# Mutations in a minibinder against ATP synthase subunit delta

Target, ATP synthase subunit delta from Spirochaetota: MSVKLASRYAAALYQAAEEKKALKEVRHDMKKIGKLAGIRQISAYCKRTGLTIKNSEEFINQAFIPYIGNLTARTLQLLVQNGRLAVLPFLAEAYLRHEEKKSKTVRVLIEAAYKPDAGLRTLLAEKLIKRIGKKFFLEIRIIPELLGGIRISWQNRLIDLTLAERFRLFRIFLKSV

Starting design, a 63-residue minibinder: MPLSPEERRRAVVAALVAEFLSPDFPLGEIPRSFSSPEERRRAAQRVLRLAEILYDAEEAERR

A model of the two together, with the target as the first chain:
């Protein structure tokens, strides 16, 4: 359960850091926490059963609070108040993994029978910016078998406007009659 | 050869403090970043208290 809870706290912290424009500061705090959590004695303390809230508060006040920003500090204080100090050793990895997922550039594959001219490439980029909402890059492949038109794919989406696809659908229609 | 319980505690806590203040640990970097001797003293006292908390918790677990 601590790994799943760590992901929840990490996502919430990332969102709060994004809203307060403190992502760089919180990233630095997570690296510090990750290094400290790699120390056997600290990780073992966090995982103890029977810790009181008071003992847990004293621990974070000595080990973490003076060395991190306010947003990160409040997150650790919430962990302690909720009796979830055991989440702390997993928090840094969960946050950095969440940050990496949010920052990845989207690969957009464009397949066409012929090379798109500069005007078409510009128009496609303009329309894709609005649909994707993230940084992306275009990979263009020339596939003469498409006969004409364009096929666009990214992540789990596909838009097929090729002549080959139209011809295939027409053949299927003819066989159904 | 047998140290008293308090002598043993003091020795182990001192070893933890030395480890935590080494250049390879984040706590070791923090005292050097403070601008005044008093701030550095308070940071060292926090490292000492942390080492005591960790040692005492492990000793309670063994008993």
């Amino acid at each position: 359960m601590s790994v799943k809870l760590a992901s929840r706290y990490a996502a919430a912290l990332y969102q709060a850091a994004e809203e307060k424009k403190a992502l760089k500061e919180v990233r630095h705090d997570m690296k510090k926490i990750g290094k400290l959590a790699g120390i056997r004695q600290i990780s073992a303390y966090c995982k103890r059963t029977g810790l009181t809230i008071k003992n847990s508060e004293e621990f974070i006040n000595q080990a973490f609070i003076p060395y991190i920003g306010n947003l990160t500090a409040r997150t650790l204080q919430l962990l302690v108040q909720n009796g979830r100090l055991a989440v702390l050793p997993f928090l840094a990895e969960a946050y950095l993994r969440h940050e990496e997922k949010k920052s990845k550039t989207v690969r957009v594959l464009i397949e066409a029978a012929y090379k798109p001219d500069a005007g078409l490439r510009t128009l496609l980029a303009e329309k894709l910016i609005k649909r994707i909402g993230k940084k992306f890059f275009l990979e263009i492949r020339i596939i003469p078998e498409l006969l004409g038109g364009i096929r666009i794919s990214w992540q789990n989406r596909l838009i097929d406007l090729t002549l080959a696809e139209r011809f295939r659908l027409f053949r299927i229609f003819l066989k159904s009659v | 050869m047998p140290l008293s319980p308090e002598e043993r505690r003091r020795a182990v806590v001192a070893a933890l403090v030395a480890e935590f203040l080494s250049p390879d640990f984040p706590l070791g970097e923090i005292p050097r970043s403070f601008s005044s001797p008093e701030e550095r003293r308070r940071a060292a006292q926090r490292v000492l208290r942390l080492a005591e908390i960790l040692y005492d918790a492990e000793e309670a677990e063994r008993r």

The site is mostly helical. The target's Leu36, Ile39, Ile42, Tyr45, Phe59, Ala63, Pro66 and Tyr67 form a largely nonpolar surface, bordered by Lys35, Gln41, Arg48, Glu58 and Gln62. All mutations are in the binder, and the starting design is the first running best. The structures and binding effects described here are computed, and only experiments could confirm them.

## 1. A57L

The binder's Ala57, in helix 3, rests against the target's Tyr45 and Arg48 and forms a backbone hydrogen bond with that arginine. With leucine here, predicted affinity decreases. The mutant cannot be placed reliably on the target. The helix probably approaches too closely at this point to leave room for a bulky side chain.

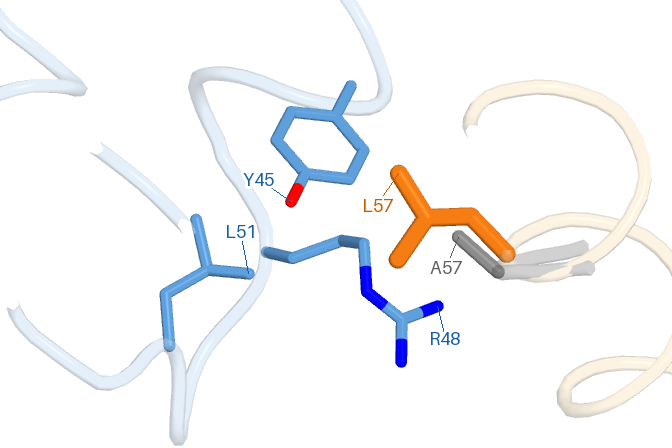
A57L overlaid on the earlier design's pose near target Tyr45, Arg48 and Leu51, with the old side chain gray, the new one orange and target residues blue. These views use one predicted model apiece and draw its polar contacts as dashes; the text follows the consensus of the predictions, so the two can differ.

## 2. L16Y + F20R + L54F

In helix 1, the binder's Leu16 grazes target Gln41 and its Phe20 lies against target Ile39. In helix 3, Leu54 contacts the target's Gln41, Ile42 and Tyr45. This mutant is expected to be a weaker binder, and its position on the target is uncertain. Putting a charge beside target Ile39 could be costly, but the three effects cannot be separated here.

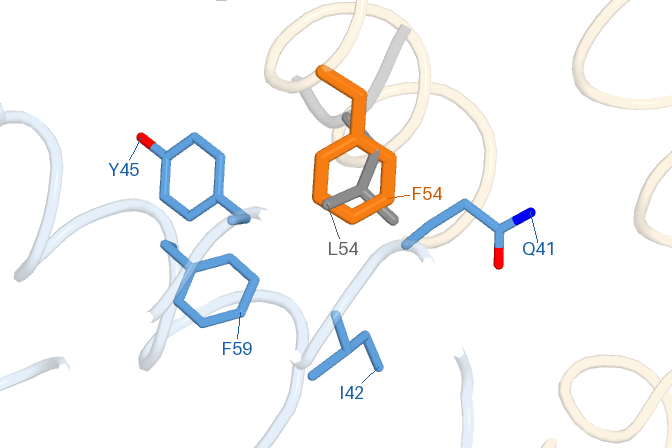
L54F with target Gln41, Ile42, Tyr45 and Phe59.

## 3. E61D

The binder's Glu61, near the end of helix 3, forms a salt bridge with target Arg48. Shortening it to aspartate is predicted to be neutral. The salt bridge survives, probably because the flexible arginine can reach either carboxylate. The running best keeps glutamate.

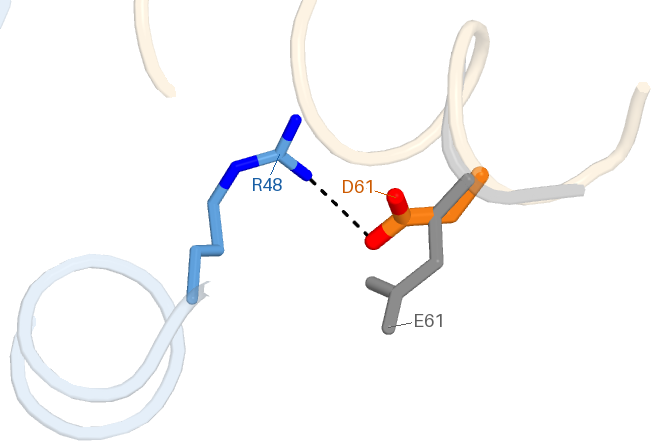
E61D with target Arg48.

## 4. L16Q + L27Y + E61Y

The binder's Leu16 lightly touches target Gln41, its Leu27 in helix 2 sits against target Leu36 and Tyr67, and its Glu61 pairs with target Arg48. The modelled interaction gets weaker, and no dependable binding arrangement emerges. Tyrosine at position 61 cannot form the salt bridge, which may matter, though any of the three mutations could contribute.

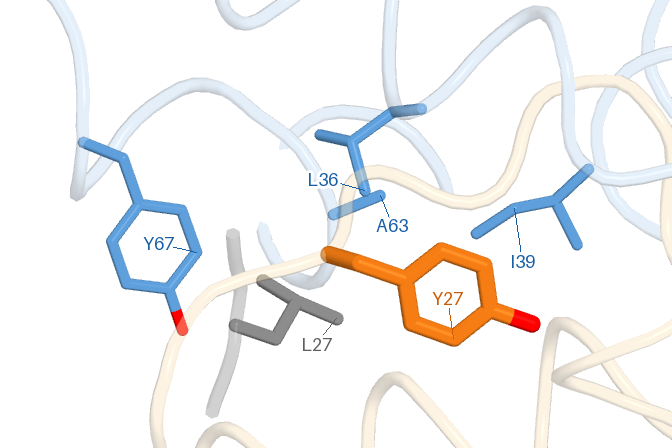
L27Y overlaid on the earlier design's pose, with target Leu36, Ile39, Ala63 and Tyr67.

## 5. L50K

The binder's Leu50 projects from the middle of helix 3 onto the target's Phe59 and Ala63. The lysine mutant is predicted to bind more weakly. Its placement is unreliable, but the chemistry suggests a cause: a charged amine would have to shed water to enter this nonpolar patch, with little to compensate.

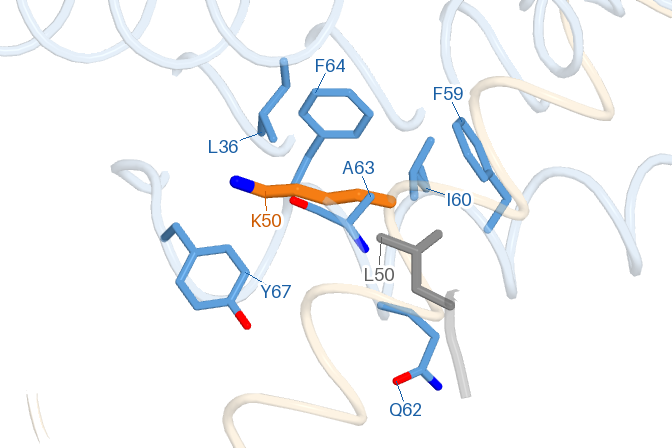
L50K overlaid on the earlier design's pose, among target residues including Leu36, Phe59, Ala63 and Tyr67.

## 6. L16M

The binder's Leu16, which only brushes target Gln41, becomes the more flexible methionine. Predicted affinity is essentially unchanged. Methionine makes no consistent contact with the target, so the original touch probably contributes little in this design. Leucine stays.

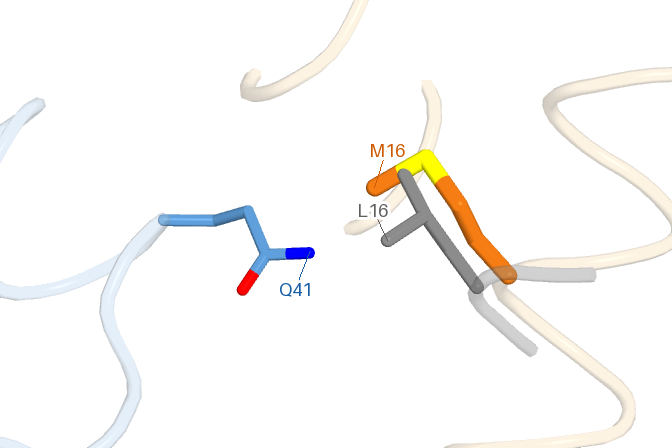
L16M with target Gln41.

## 7. F25N

The binder's Phe25 lies in the loop before helix 2, against target Ile39. With asparagine in its place, the design is expected to be a stronger binder. Asn25 only skims Ile39, and the binder's Leu54 loses contact with target Ile42, so the contacts do not explain the gain. Asparagine often suits turns and might let the loop settle more favorably. This mutant becomes the running best.

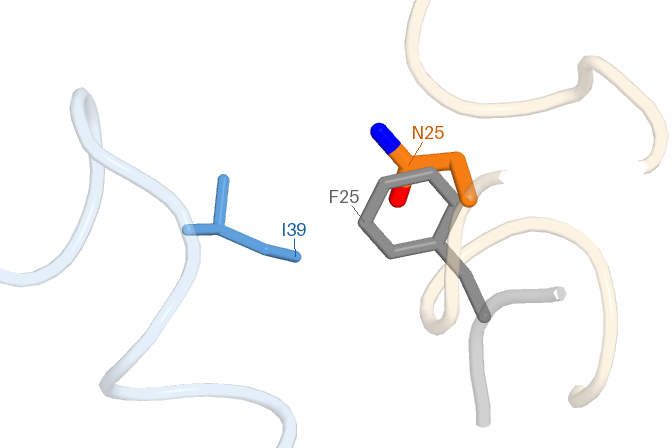
F25N with target Ile39.

## 8. R49F + L50F + E58L

All three positions lie in helix 3. The binder's Arg49 forms a salt bridge with target Glu58 and leans on target Gln62, while its Leu50 covers target Phe59 and Ala63. The binder's own Glu58 pairs with target Arg48 in the running best.

Predicted affinity decreases sharply, leaving no trustworthy model of the complex. Nonpolar groups replace the partners of charged target residues, and a larger ring may crowd the central patch. Either could hurt, and neither is tested alone.

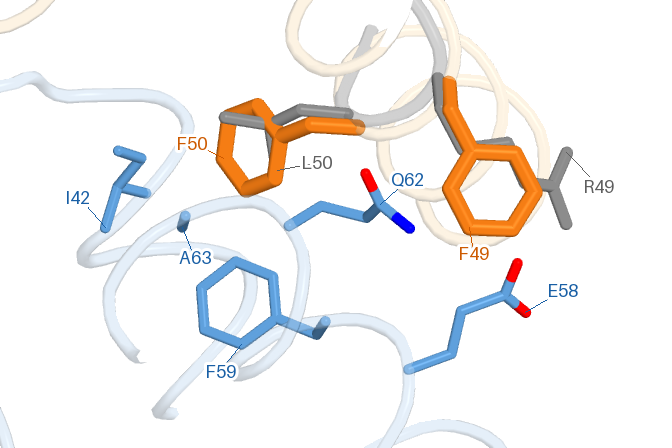
L50F and R49F overlaid on the earlier design's pose, with target Ile42, Glu58, Phe59, Gln62 and Ala63.

## 9. F20Q + F34M + R49T

In the running best, Phe20 contacts target Gln41, the loop residue Phe34 contacts target Tyr67, and Arg49 reaches target Glu58 and Gln62. The combination is predicted to be strongly deleterious, and the binder finds no well-defined position. Like mutant 8, it removes the charge that pairs with target Glu58. That makes Arg49 a suspect, although the loss of two aromatic rings could also be responsible.

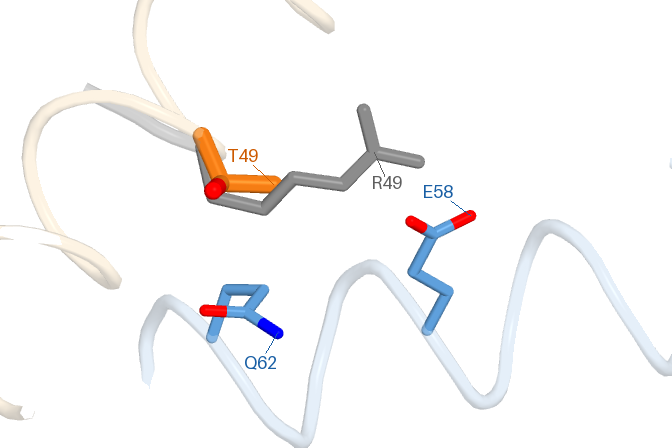
R49T with target Glu58 and Gln62.

## 10. L27Y

The binder's Leu27, in helix 2, now lies against the target's Leu36 and Ile39. With tyrosine there, the modelled interaction gets stronger. Tyr27 keeps those contacts, extends to target Ile42, Ala63 and Tyr67, and hydrogen-bonds to the backbone of Ala63. The ring appears to fill a nonpolar hollow while its hydroxyl finds a polar partner.

Elsewhere, the binder's Phe20 gains target Ile39 and its Leu50 gains target Ile42, while Phe34 leaves target Tyr67. L27Y joins F25N in the running best. It was also part of mutant 4, where the accompanying mutations or the absence of F25N may have masked its value.

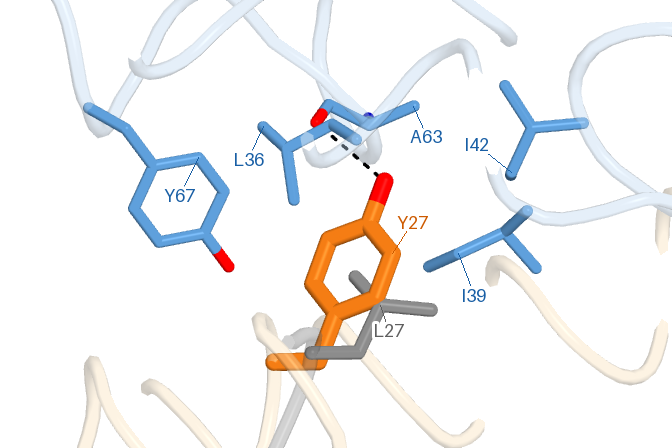
L27Y with target Leu36, Ile39, Ile42, Ala63 and Tyr67.

## 11. P31L + F34L + A43V

The binder's Pro31 is in helix 2, Phe34 in the following loop and Ala43 in helix 3. None is in sustained contact with the target. The mutant is predicted to bind much more tightly.

Leu31 and Leu34 stay off the target, and Val43 only grazes target Tyr67. The binder's Glu29 gains a salt bridge with target Lys35, while its Tyr27 loses target Ile42. These small shifts hardly account for so large a gain. Better internal packing or a more regular helix 2 without proline might contribute, but no single mutation can be credited. All three enter the running best.

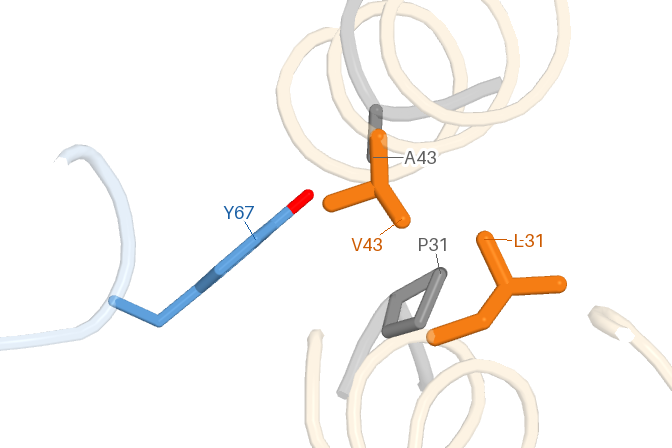
A43V and P31L with target Tyr67.

## 12. S35R

The binder's Ser35 sits in the loop between helices 2 and 3, with no lasting target contact. Arginine here leaves predicted affinity about where it was. The longer side chain finds no target partner either and probably remains in solvent. Serine is retained.

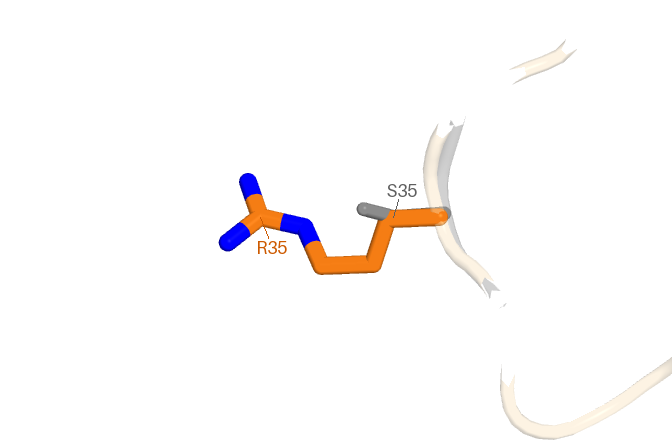
S35R, with no target residue close enough to be drawn.

## 13. L54F

The binder's Leu54 rests on the target's Gln41 and Tyr45. On its own, the switch to phenylalanine is predicted to be neutral. The ring adds target Ile42 and Phe59, and the binder's Arg46 gains a hydrogen bond to target Tyr67. However, its Leu16 and Glu19 both lose target Gln41, among other shifts, so gains and losses may cancel.

Leucine stays. The result casts suspicion on the helix 1 mutations in mutant 2, although the background has changed since then.

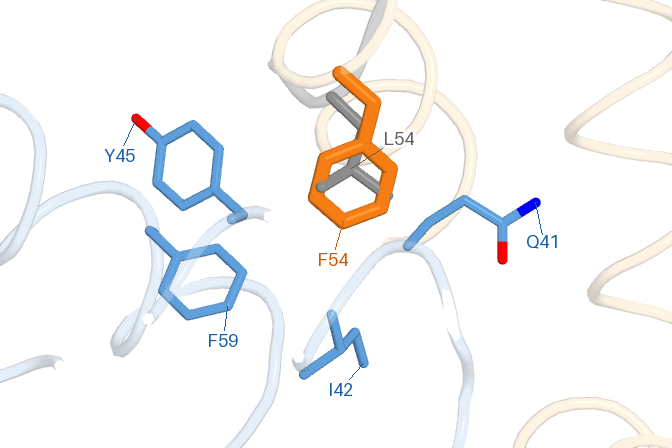
L54F with target Gln41, Ile42, Tyr45 and Phe59.

## 14. F20A

The binder's Phe20 now spans the target's Ile39 and Gln41. Trimming it to alanine is predicted to be deleterious. Ala20 no longer holds any contact with the target, and target Gln41 also loses its packing with binder Leu16 and its hydrogen bond with binder Glu19. The ring seems to anchor helix 1, which fits the weaker predictions for mutants 2 and 9, where it was also replaced.

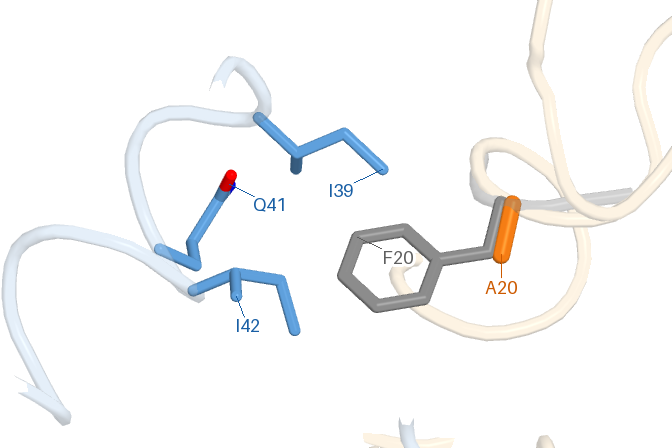
F20A with target Ile39, Gln41 and Ile42.

## 15. R46H

The binder's Arg46, in helix 3, lies against target Pro66. With histidine, the modelled interaction is about as strong as before. His46 keeps that contact and adds a hydrogen bond to target Gln62, while the binder's Tyr27 and Ile30 pick up further packing. A hydrogen bond at the edge of a site may simply replace one with water, and extra contacts need not improve a prediction. Arginine is kept.

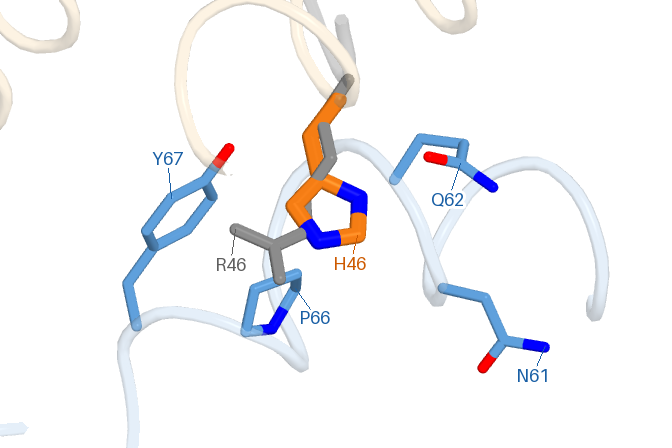
R46H with target Asn61, Gln62, Pro66 and Tyr67.

## 16. I30A

The binder's Ile30, in helix 2, sits against target Tyr67. The alanine mutant is expected to be a weaker binder. Ala30 still touches the tyrosine, but the salt bridge between binder Glu29 and target Lys35 disappears. Isoleucine's bulk probably covers the ring better and helps hold helix 2 in position. The running best keeps Ile30.

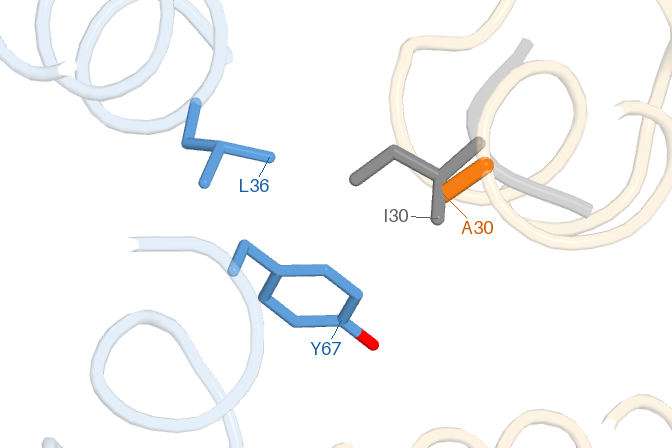
I30A with target Leu36 and Tyr67.

## The best design

Mutant 11 is the best overall, carrying F25N + L27Y + P31L + F34L + A43V. It is predicted to bind far more tightly than the starting design, and its interface is modelled with confidence.

Final sequence: MPLSPEERRRAVVAALVAEFLSPDNPYGEILRSLSSPEERRRVAQRVLRLAEILYDAEEAERR

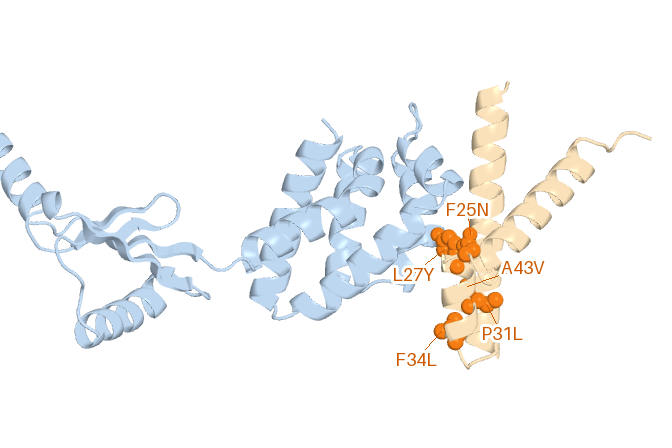
The whole final complex, with the target pale blue, the binder pale orange and side chains that differ from the start as orange spheres.

## What the predictions favor

The predictions favor a nonpolar center. Tyrosine at binder position 27 packs among target Leu36, Ile39, Ala63 and Tyr67 and hydrogen-bonds to the backbone. It is flanked by an aromatic ring at position 20, over target Ile39 and Gln41, and a bulky aliphatic group at position 30, against target Tyr67. On helix 3, Leu50 and Ile53 cover target Phe59 and its surroundings, position 54 accepts leucine or phenylalanine, and position 57 is best kept small.

At the rim, the best design pairs binder Glu29 with target Lys35, Arg49 with target Glu58, and Glu61 with target Arg48, though the individual value of these bridges is untested. Aspartate serves about as well at position 61. Residues with little target contact also deserve attention, since the predictions favor Asn25 and the combination of Leu31, Leu34 and Val43.

The predictions argue against lysine at binder position 50, leucine at 57 and alanine at 20 or 30. Less certainly, they discourage trading the rim's charged residues for uncharged ones.